# Nanobody designs against ferrous iron transport protein A

The target was ferrous iron transport protein A from Burkholderiales.

Target sequence: MRPEVSVPVTLDDALLRQPLQVDGIDVTGAPPEWATWLSDIGFVPGERVMLLHRAAMGGDPLVARIGLSTFALRRAEAACIQVSVPAGA

Starting nanobody, numbered sequentially along the chain: QVQLQESGGGLVQPGGSLRLSCAASGRTLSRINVSWFRQAPGKEREFVAVARGGPFPPFYADSVQGRFTVSRDDAKNTVYLQMNSLKPEDTAVYYCAILLGDEDDGVYEYWGQGTQVTVSS

Structure prediction before any mutation:
Amino acid sequence: MRPEVSVPVTLDDALLRQPLQVDGIDVTGAPPEWATWLSDIGFVPGERVMLLHRAAMGGDPLVARIGLSTFALRRAEAACIQVSVPAGA
Amino acid sequence: QVQLQESGGGLVQPGGSLRLSCAASGRTLSRINVSWFRQAPGKEREFVAVARGGPFPPFYADSVQGRFTVSRDDAKNTVYLQMNSLKPEDTAVYYCAILLGDEDDGVYEYWGQGTQVTVSS
């Protein structure tokens, strides 16, 4: 049996290879244009997302799978992406 | 099948410049993130830079910030790494890489064969 893990609220705190879904984008404290930029590359509510890679010291970059694409993100950008475990998990 | 090929490596003196190329076949690189990594003998592979899709600017490892620049030429399906003010510490094999998802939540990794950069007096 797999131990229970905390459900992350933002992508920058996700476990590697954990299947998640995007809930939305929150750019409070970040450049507001990032909301449009992130949604345009695929971070939209309901889309599947998974953190694939994190730098050795937990810094930049993070690499996420989003739908059928991948994208390299800074921690600050990933922190804007709200995520949850998909229903039925 | 996606294939990546690096070129442009060589021997250069400290303070010199080189421009590396990452050319792709089998897939258009536009809008795809293309990352550069490097590995010195006996060390772990480390991130260098990424050319990102969309309006996102590229970003760089702290060790190369201000000295290296990535760019892309979509007409040639090629991404470049311009390396200026080279130091002996930059000596490594340089790789480009892309990661693509599949429909089954898997990921395909595509790496080039690498190109050697040697910076010595």
């Amino acid at each position: 049996m797999r131990p229970e893990v905390s459900v992350p609220v933002t992508l920058d705190d996700a476990l590697l290879r954990q299947p998640l879904q995007v809930d939305g984008i929150d750019v409070t404290g970040a450049p507001p244009e990032w909301a449009t930029w992130l949604s345009d590359i695929g971070f939209v509510p309901g889309e599947r997302v998974m953190l694939l890679h994190r730098a050795a010291m937990g810094g930049d970059p993070l690499v996420a799978r989003i739908g059928l694409s991948t994208f390299a993100l800074r921690r600050a950008e990933a922190a804007c992406i709200q995520v949850s475990v998909p229903a039925g998990a | 099948q996606v294939q990546l090929q690096e070129s442009g490596g060589g021997l250069v003196q400290p303070g010199g410049s080189l421009r590396l190329s990452c050319a792709a076949s089998g897939r258009t690189l536009s809008r795809i993130n293309v990352s550069w990594f490097r590995q010195a003998p006996g060390k772990e592979r480390e991130f260098v830079a990424v050319a990102r899709g969309g309006p996102f600017p590229p970003f760089y490892a702290d060790s190369v910030q201000g000295r290296f620049t990535v760019s892309r030429d979509d007409a040639k399906n090629t991404v470049y790494l311009q390396m200026n003010s080279l130091k002996p510490e930059d000596t490594a094999v340089y790789y480009c890489a892309i990661l693509l998802g599949d429909e089954d939540d898997g990921v395909y990794e595509y790496w080039g064969q690498g190109t050697q950069v040697t910076v010595s007096s």

All structures and binding outcomes described here were computed, and none was measured in an experiment.

## N33S/P55G/P57R

N33S/P55G/P57R was predicted to be tolerated, with little change from the starting design, which remained the baseline. In CDR1, N33 had rested against the target's strand residues F71 and A72; serine kept F71 and hydrogen-bonded to the A72 backbone. In CDR2, glycine gave up most of P55's contact with target W37, and R57 found no steady partner. Target I41 passed from binder F56 to binder R31, while F56 reached target W34, so gains may have offset losses.

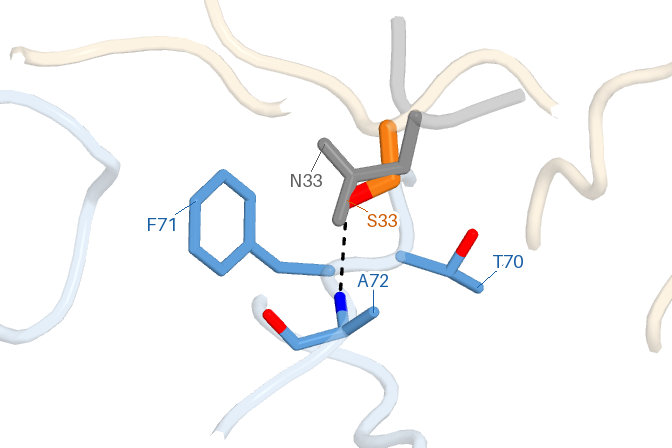
N33S beside target T70, F71 and A72, with the old side chain gray, the new one orange and target residues blue, as in all close-ups. Throughout, dashed lines are the polar contacts of just the one model drawn; the text follows the consensus of the predictions, so the two can differ.

## N33V/V107Y

The prediction for N33V/V107Y was also that it would be tolerated, and the baseline stood. V33 kept target F71 but not A72, while the larger Y107 in CDR3 added target H53 to valine's contact with L52. Binder L99 moved from target T70 to V63, and binder G106 lost its backbone hydrogen bond to target R65. Contacts were rearranged without a net benefit.

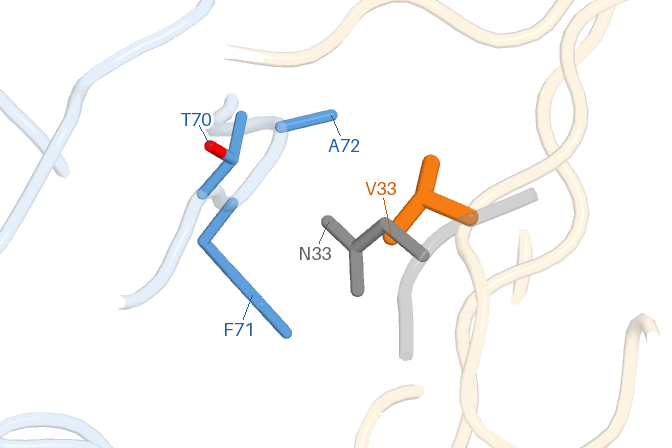
N33V with target T70, F71 and A72.

## F56E/D105E/G106L

F56E/D105E/G106L was predicted to be severely damaging and was dropped. The variant could not be placed reliably on the target. In the baseline, F56 of CDR2 lay against target W37, L38, I41, F71 and E77, while in CDR3, D105 formed a salt bridge with target R48 and G106 bonded to R65. A carboxylate would plausibly suit F56's largely hydrophobic, partly acidic site poorly, but the three edits were not separated.

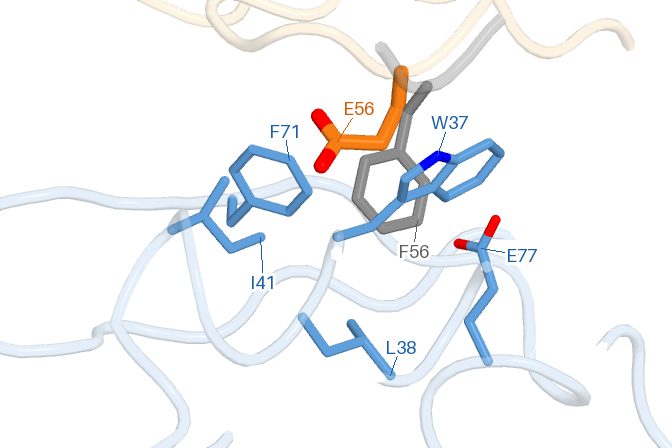
F56E with target W37, L38, I41, F71 and E77.

## R52L/F59G

Severe damage was predicted for R52L/F59G, which also lacked a dependable pose. Binder R52 in CDR2 had lain along target F71 and A72, hydrogen-bonded to the A72 backbone and paired with E77, despite the nearby positive charge of R74. Leucine can make neither polar interaction. Glycine removed the F59 ring that covered target P61, A72, L73 and R74. Either loss could have been responsible.

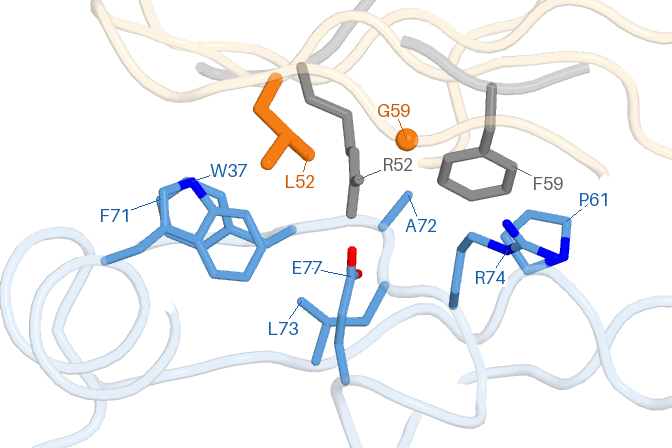
R52L/F59G with target W37, P61, F71, A72, L73, R74 and E77.

## F59K/G106L

F59K/G106L was predicted to be highly damaging, and its binding mode was unresolved. Lysine put a positive charge on a mostly nonpolar patch beside target R74, a possible source of repulsion. Leucine also restricted the CDR3 backbone where glycine had bonded to target R65, so the cause remained ambiguous.

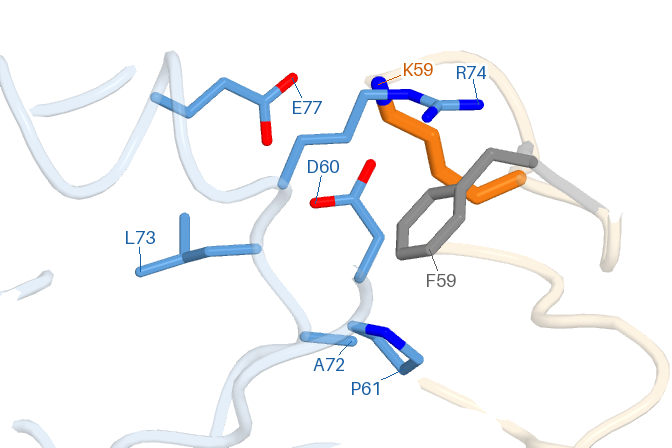
F59K laid onto the baseline pose, with target D60, P61, A72, L73, R74 and E77.

## R52K/F56L

Although chemically conservative, R52K/F56L was predicted to be severely damaging. No trustworthy complex emerged. Lysine keeps arginine's charge but lacks the branched guanidinium group that may let it engage target E77 and the A72 backbone together. Leucine also changed the shape presented to target W37 and F71, and its share was unknown.

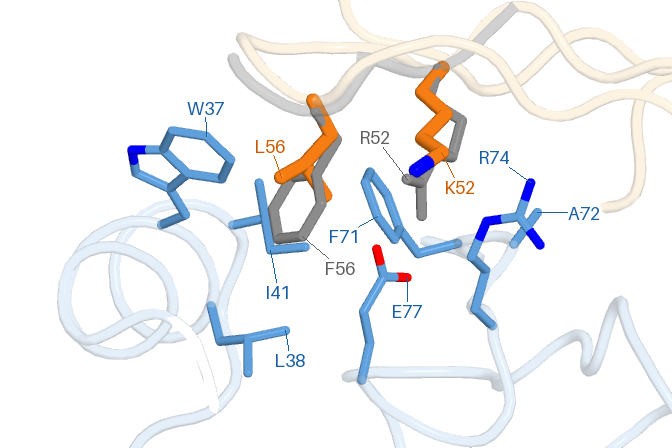
R52K/F56L laid onto the baseline pose, with target W37, L38, I41, F71, A72, R74 and E77.

## L99F

L99F alone was predicted to be tolerated, with no gain to carry forward. This CDR3 residue kept its backbone hydrogen bond to target T70 but lost the nonpolar contact with it. A backbone bond depends little on side-chain identity, which may explain the indifference.

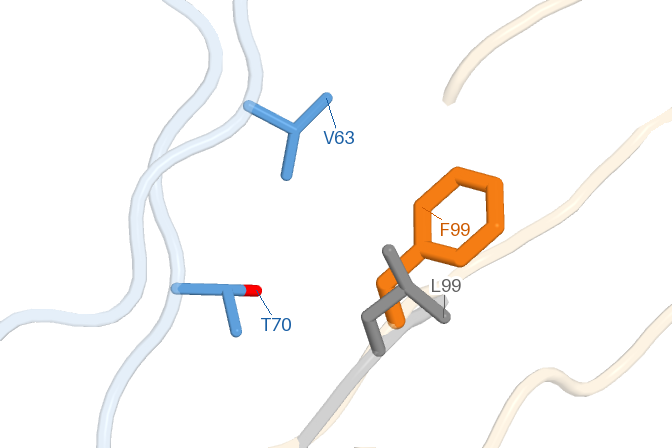
L99F with target V63 and T70.

## P55Y/E103Q/G106E

P55Y/E103Q/G106E was predicted to be tolerated and left the baseline in place. Tyrosine met target W37 as proline had. In CDR3, E103 had only grazed target R48, R65 and L68, whereas neutral glutamine settled against L68. E106 lost glycine's backbone bond to target R65 and formed no salt bridge in exchange, suggesting that this bond was dispensable.

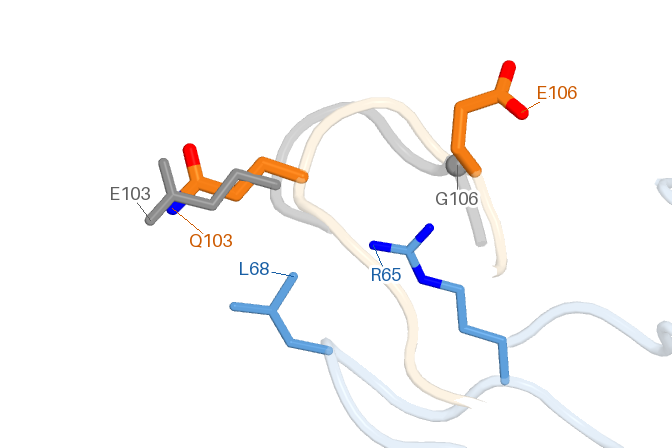
E103Q/G106E with target R65 and L68.

## D105T

Predicted to be tolerated, D105T offered no advantage and was not kept. Threonine traded the salt bridge with target R48 for contact with M50. Meanwhile, binder D102 gained a salt bridge and D104 a backbone hydrogen bond, both with target R65. The acidic loop appeared able to compensate through other partners.

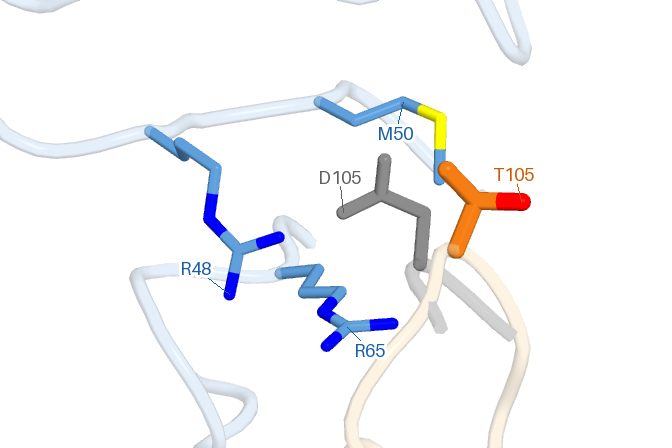
D105T with target R48, M50 and R65.

## V50D

V50D was predicted to be severely damaging on its own, leaving no credible pose. V50 in CDR2 had only brushed target A72, so lost contacts hardly explained the result. Aspartate may have been costly to bury at the interface, or may have disturbed the nanobody's own packing.

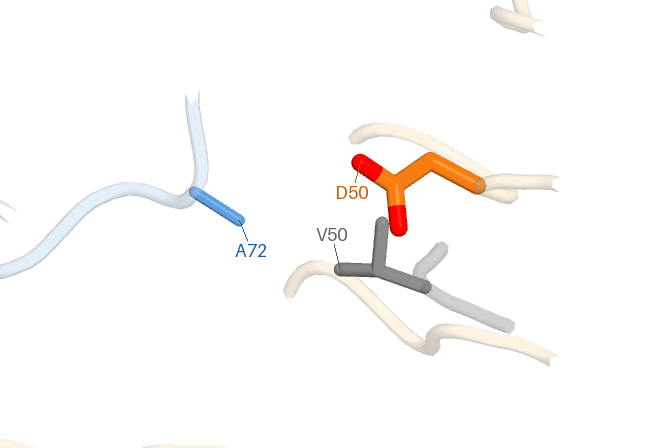
V50D with target A72.

## F56L/F59E

For F56L/F59E, the predicted effect was again very damaging, with no reliable placement. Both CDR2 rings were removed: one from the site around target W37 and F71, the other from P61 and L73. Glutamate could in principle pair with target R74, but it offers little nonpolar surface and would sit near the acidic D60. Neither edit was isolated.

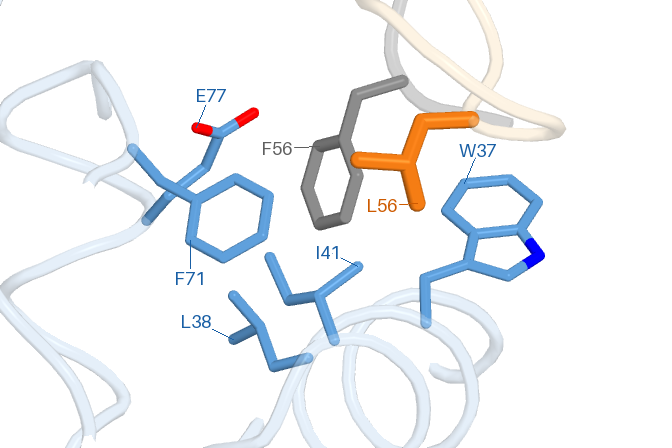
F56L with target W37, L38, I41, F71 and E77.

## R52W/D105Y

R52W/D105Y was predicted to be severely damaging, and the complex could not be modelled with confidence. The aromatic replacements removed the charges that had paired with target E77 and R48. Because D105T had given up the R48 bridge without predicted harm, R52W was the likelier cause, although tyrosine's bulk could have contributed.

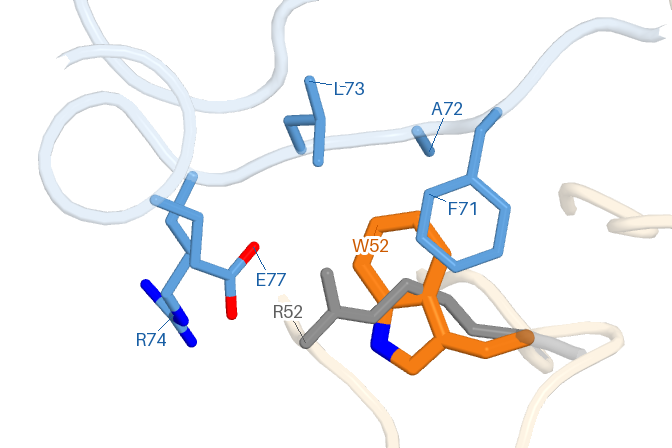
R52W laid onto the baseline pose, with target F71, A72, L73, R74 and E77.

## L99I/E103I/D105L

The CDR3 edits L99I/E103I/D105L were predicted to be tolerated, and the baseline was unchanged. I99 left target T70 for H53 and V63, I103 leaned on R65, and L105 had no lasting partner. Binder D102 and G106 lost their backbone bonds to target R65, but binder G101 bonded to R65 and T70. The loop again seemed to have several comparable arrangements.

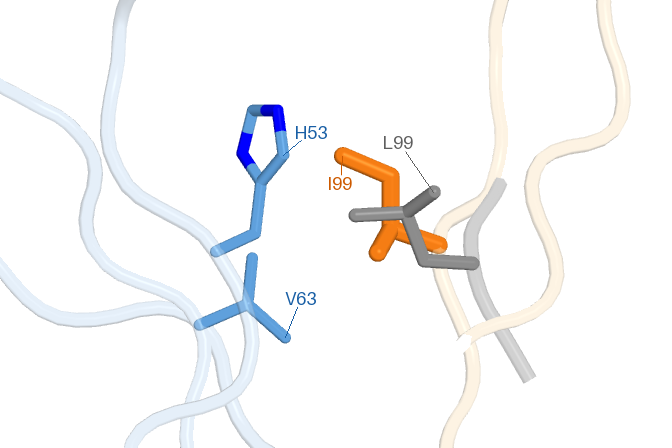
L99I with target H53 and V63, the old binder laid onto the new pose.

## F59I

F59I was predicted to be strongly advantageous and became the baseline. Isoleucine kept target P61, L73 and R74 while releasing A72. Elsewhere, binder N33 gained a hydrogen bond to the target's A72 backbone, and binder D102 a salt bridge with target R65. A compact, branched side chain may have let the partners seat better while preserving the hydrophobic cover that glycine, lysine and glutamate could not match.

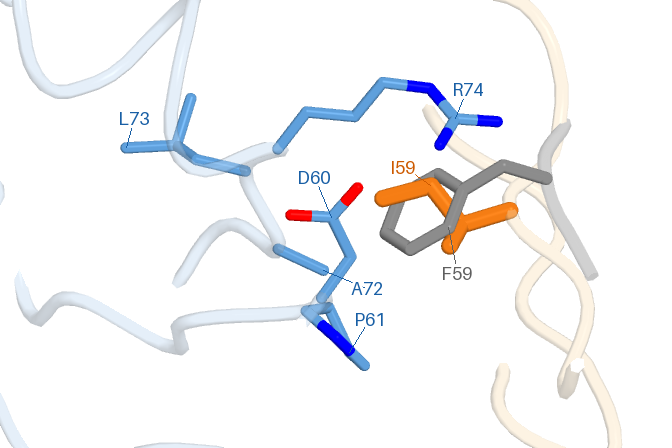
F59I with target D60, P61, A72, L73 and R74.

## N33Q/P55G

Against the new baseline, N33Q/P55G was predicted to be damaging and was set aside. Glutamine reproduced asparagine's contacts with target F71 and A72, including the hydrogen bond, while G55 largely withdrew from target W37. That loss, a looser CDR2 or glutamine's extra length could have mattered. P55G had appeared in a tolerated design earlier, so it could not simply be blamed.

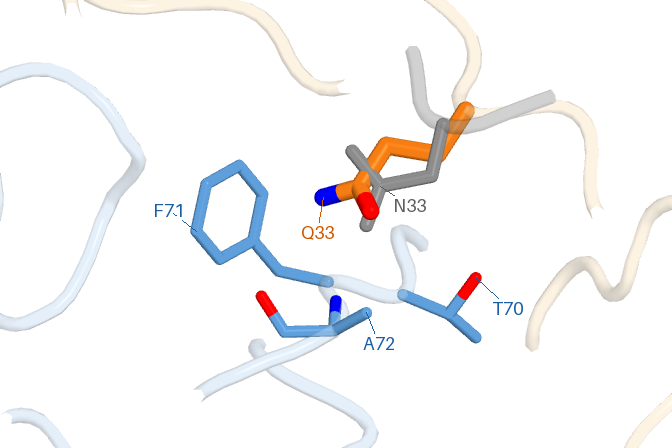
N33Q with target T70, F71 and A72.

## G53W/L99F

G53W/L99F was predicted to be advantageous, and both edits joined F59I in the baseline. G53 in CDR2 had scarcely reached target F71; tryptophan spread across F71 and the helix residue I41. F99 retained its backbone bond to target T70, while binder N33 lost its bond to A72. The added hydrophobic contact was the likelier source of the gain, since L99F alone had been neutral, though on an earlier baseline.

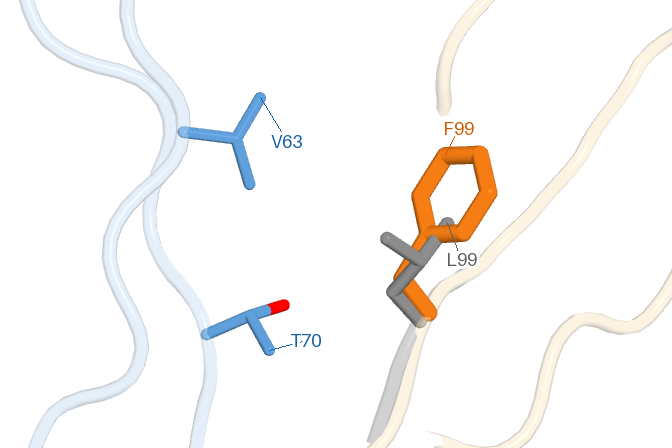
L99F with target V63 and T70.

## R52Y

The single edit R52Y was predicted to be severely damaging, with no convincing pose. Tyrosine offers a ring and a hydroxyl, but cannot form arginine's salt bridge with target E77. This isolated change agreed with the leucine, lysine and tryptophan designs, and suggested that the site needed both arginine's charge and its geometry.

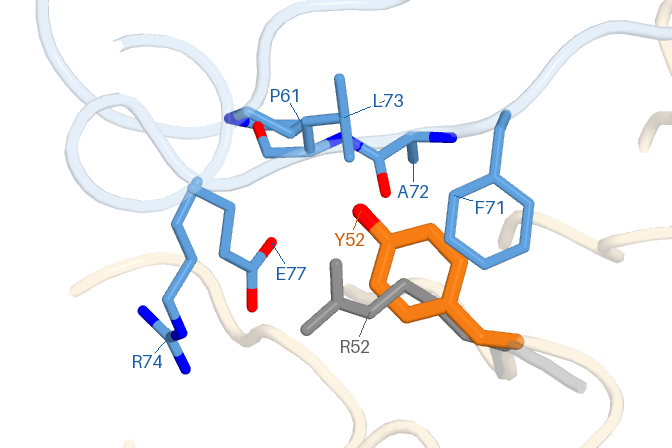
R52Y laid onto the baseline pose, with target P61, F71, A72, L73, R74 and E77.

## P55D

P55D was predicted to be damaging and was not adopted. Aspartate still touched target W37 but brought a negative charge close to target D40, and binder D102 lost its salt bridge with target R65. Repulsion was a reasonable explanation, given that uncharged tyrosine had been accommodated here in an earlier design.

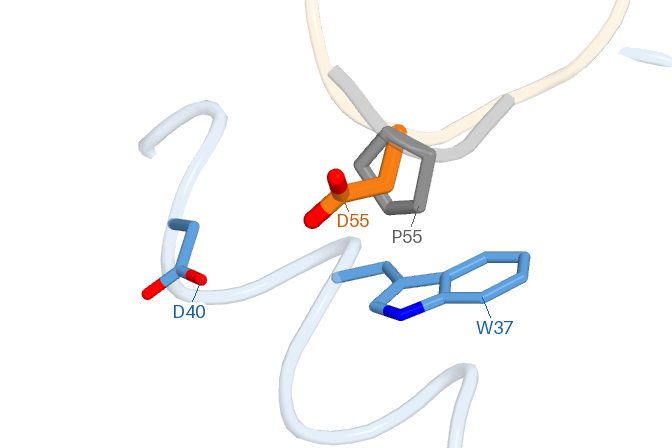
P55D with target W37 and D40.

## N33A/F56V/D102Y

N33A/F56V/D102Y was predicted to be advantageous, and all three edits were kept. The pose shifted. Where N33 had touched only target F71, alanine met F71 and A72 and formed backbone-to-backbone hydrogen bonding with T70, as did binder R31. V56 retained only target W37 and F71, and Y102 gave up aspartate's bonds to target R65.

Framework residues F37 and F47 reached target H53 and A55, respectively, while binder P58, F99 and G101 lost backbone bonds to target R74, T70 and L68. Smaller side chains may have let CDR1 approach the target strand, but no edit could be credited alone.

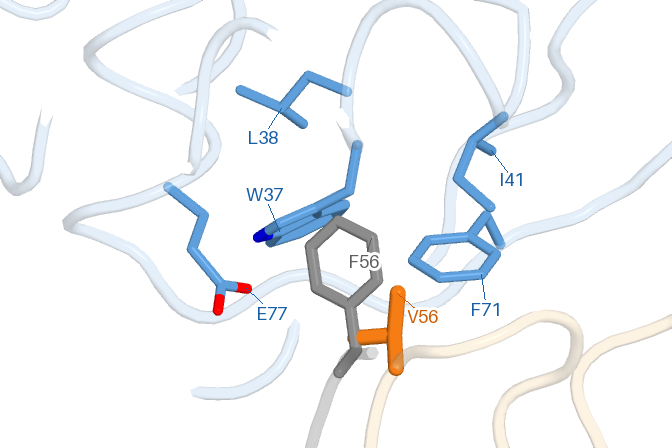
F56V with target W37, L38, I41, F71 and E77.

## The resulting design

The best design combined N33A/G53W/F56V/F59I/L99F/D102Y. It was predicted to be strongly advantageous relative to the start, with a confidently modelled interface.

Final sequence: QVQLQESGGGLVQPGGSLRLSCAASGRTLSRIAVSWFRQAPGKEREFVAVARWGPVPPIYADSVQGRFTVSRDDAKNTVYLQMNSLKPEDTAVYYCAIFLGYEDDGVYEYWGQGTQVTVSS

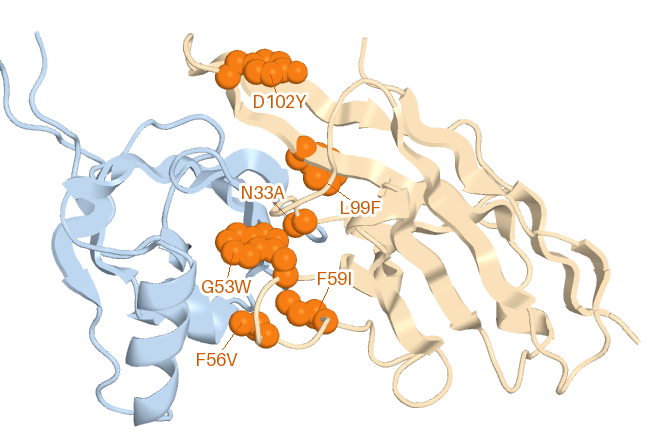
The whole final complex, with the target pale blue, the binder pale orange and side chains that differ from the start as orange spheres.

## What the predictions favored

The predictions favored a binder centered on the target strand from T70 to L73. Binder R52 was the clearest requirement, bonding to the target's A72 backbone and E77. Hydrophobic residues surrounded it: V50 against target A72, W53 over I41 and F71, and a compact I59 against P61, L73 and R74. Position 56 accepted phenylalanine or, in the shifted pose, valine, although both designs with leucine fared badly. In that pose, a small residue at 33 accompanied backbone pairing of CDR1 with target T70.

Framework F37 and F47, with F99 and V107 in CDR3, covered the patch around target L52, H53, A55, P61 and V63. Otherwise CDR3 was permissive, and its salt bridges appeared optional.

The clearest things to avoid were replacing R52 and placing aspartate at 50 or 55. Charged residues at 56 or 59, glycine at 59 and leucine at 106 were also suspect, but appeared only alongside other edits.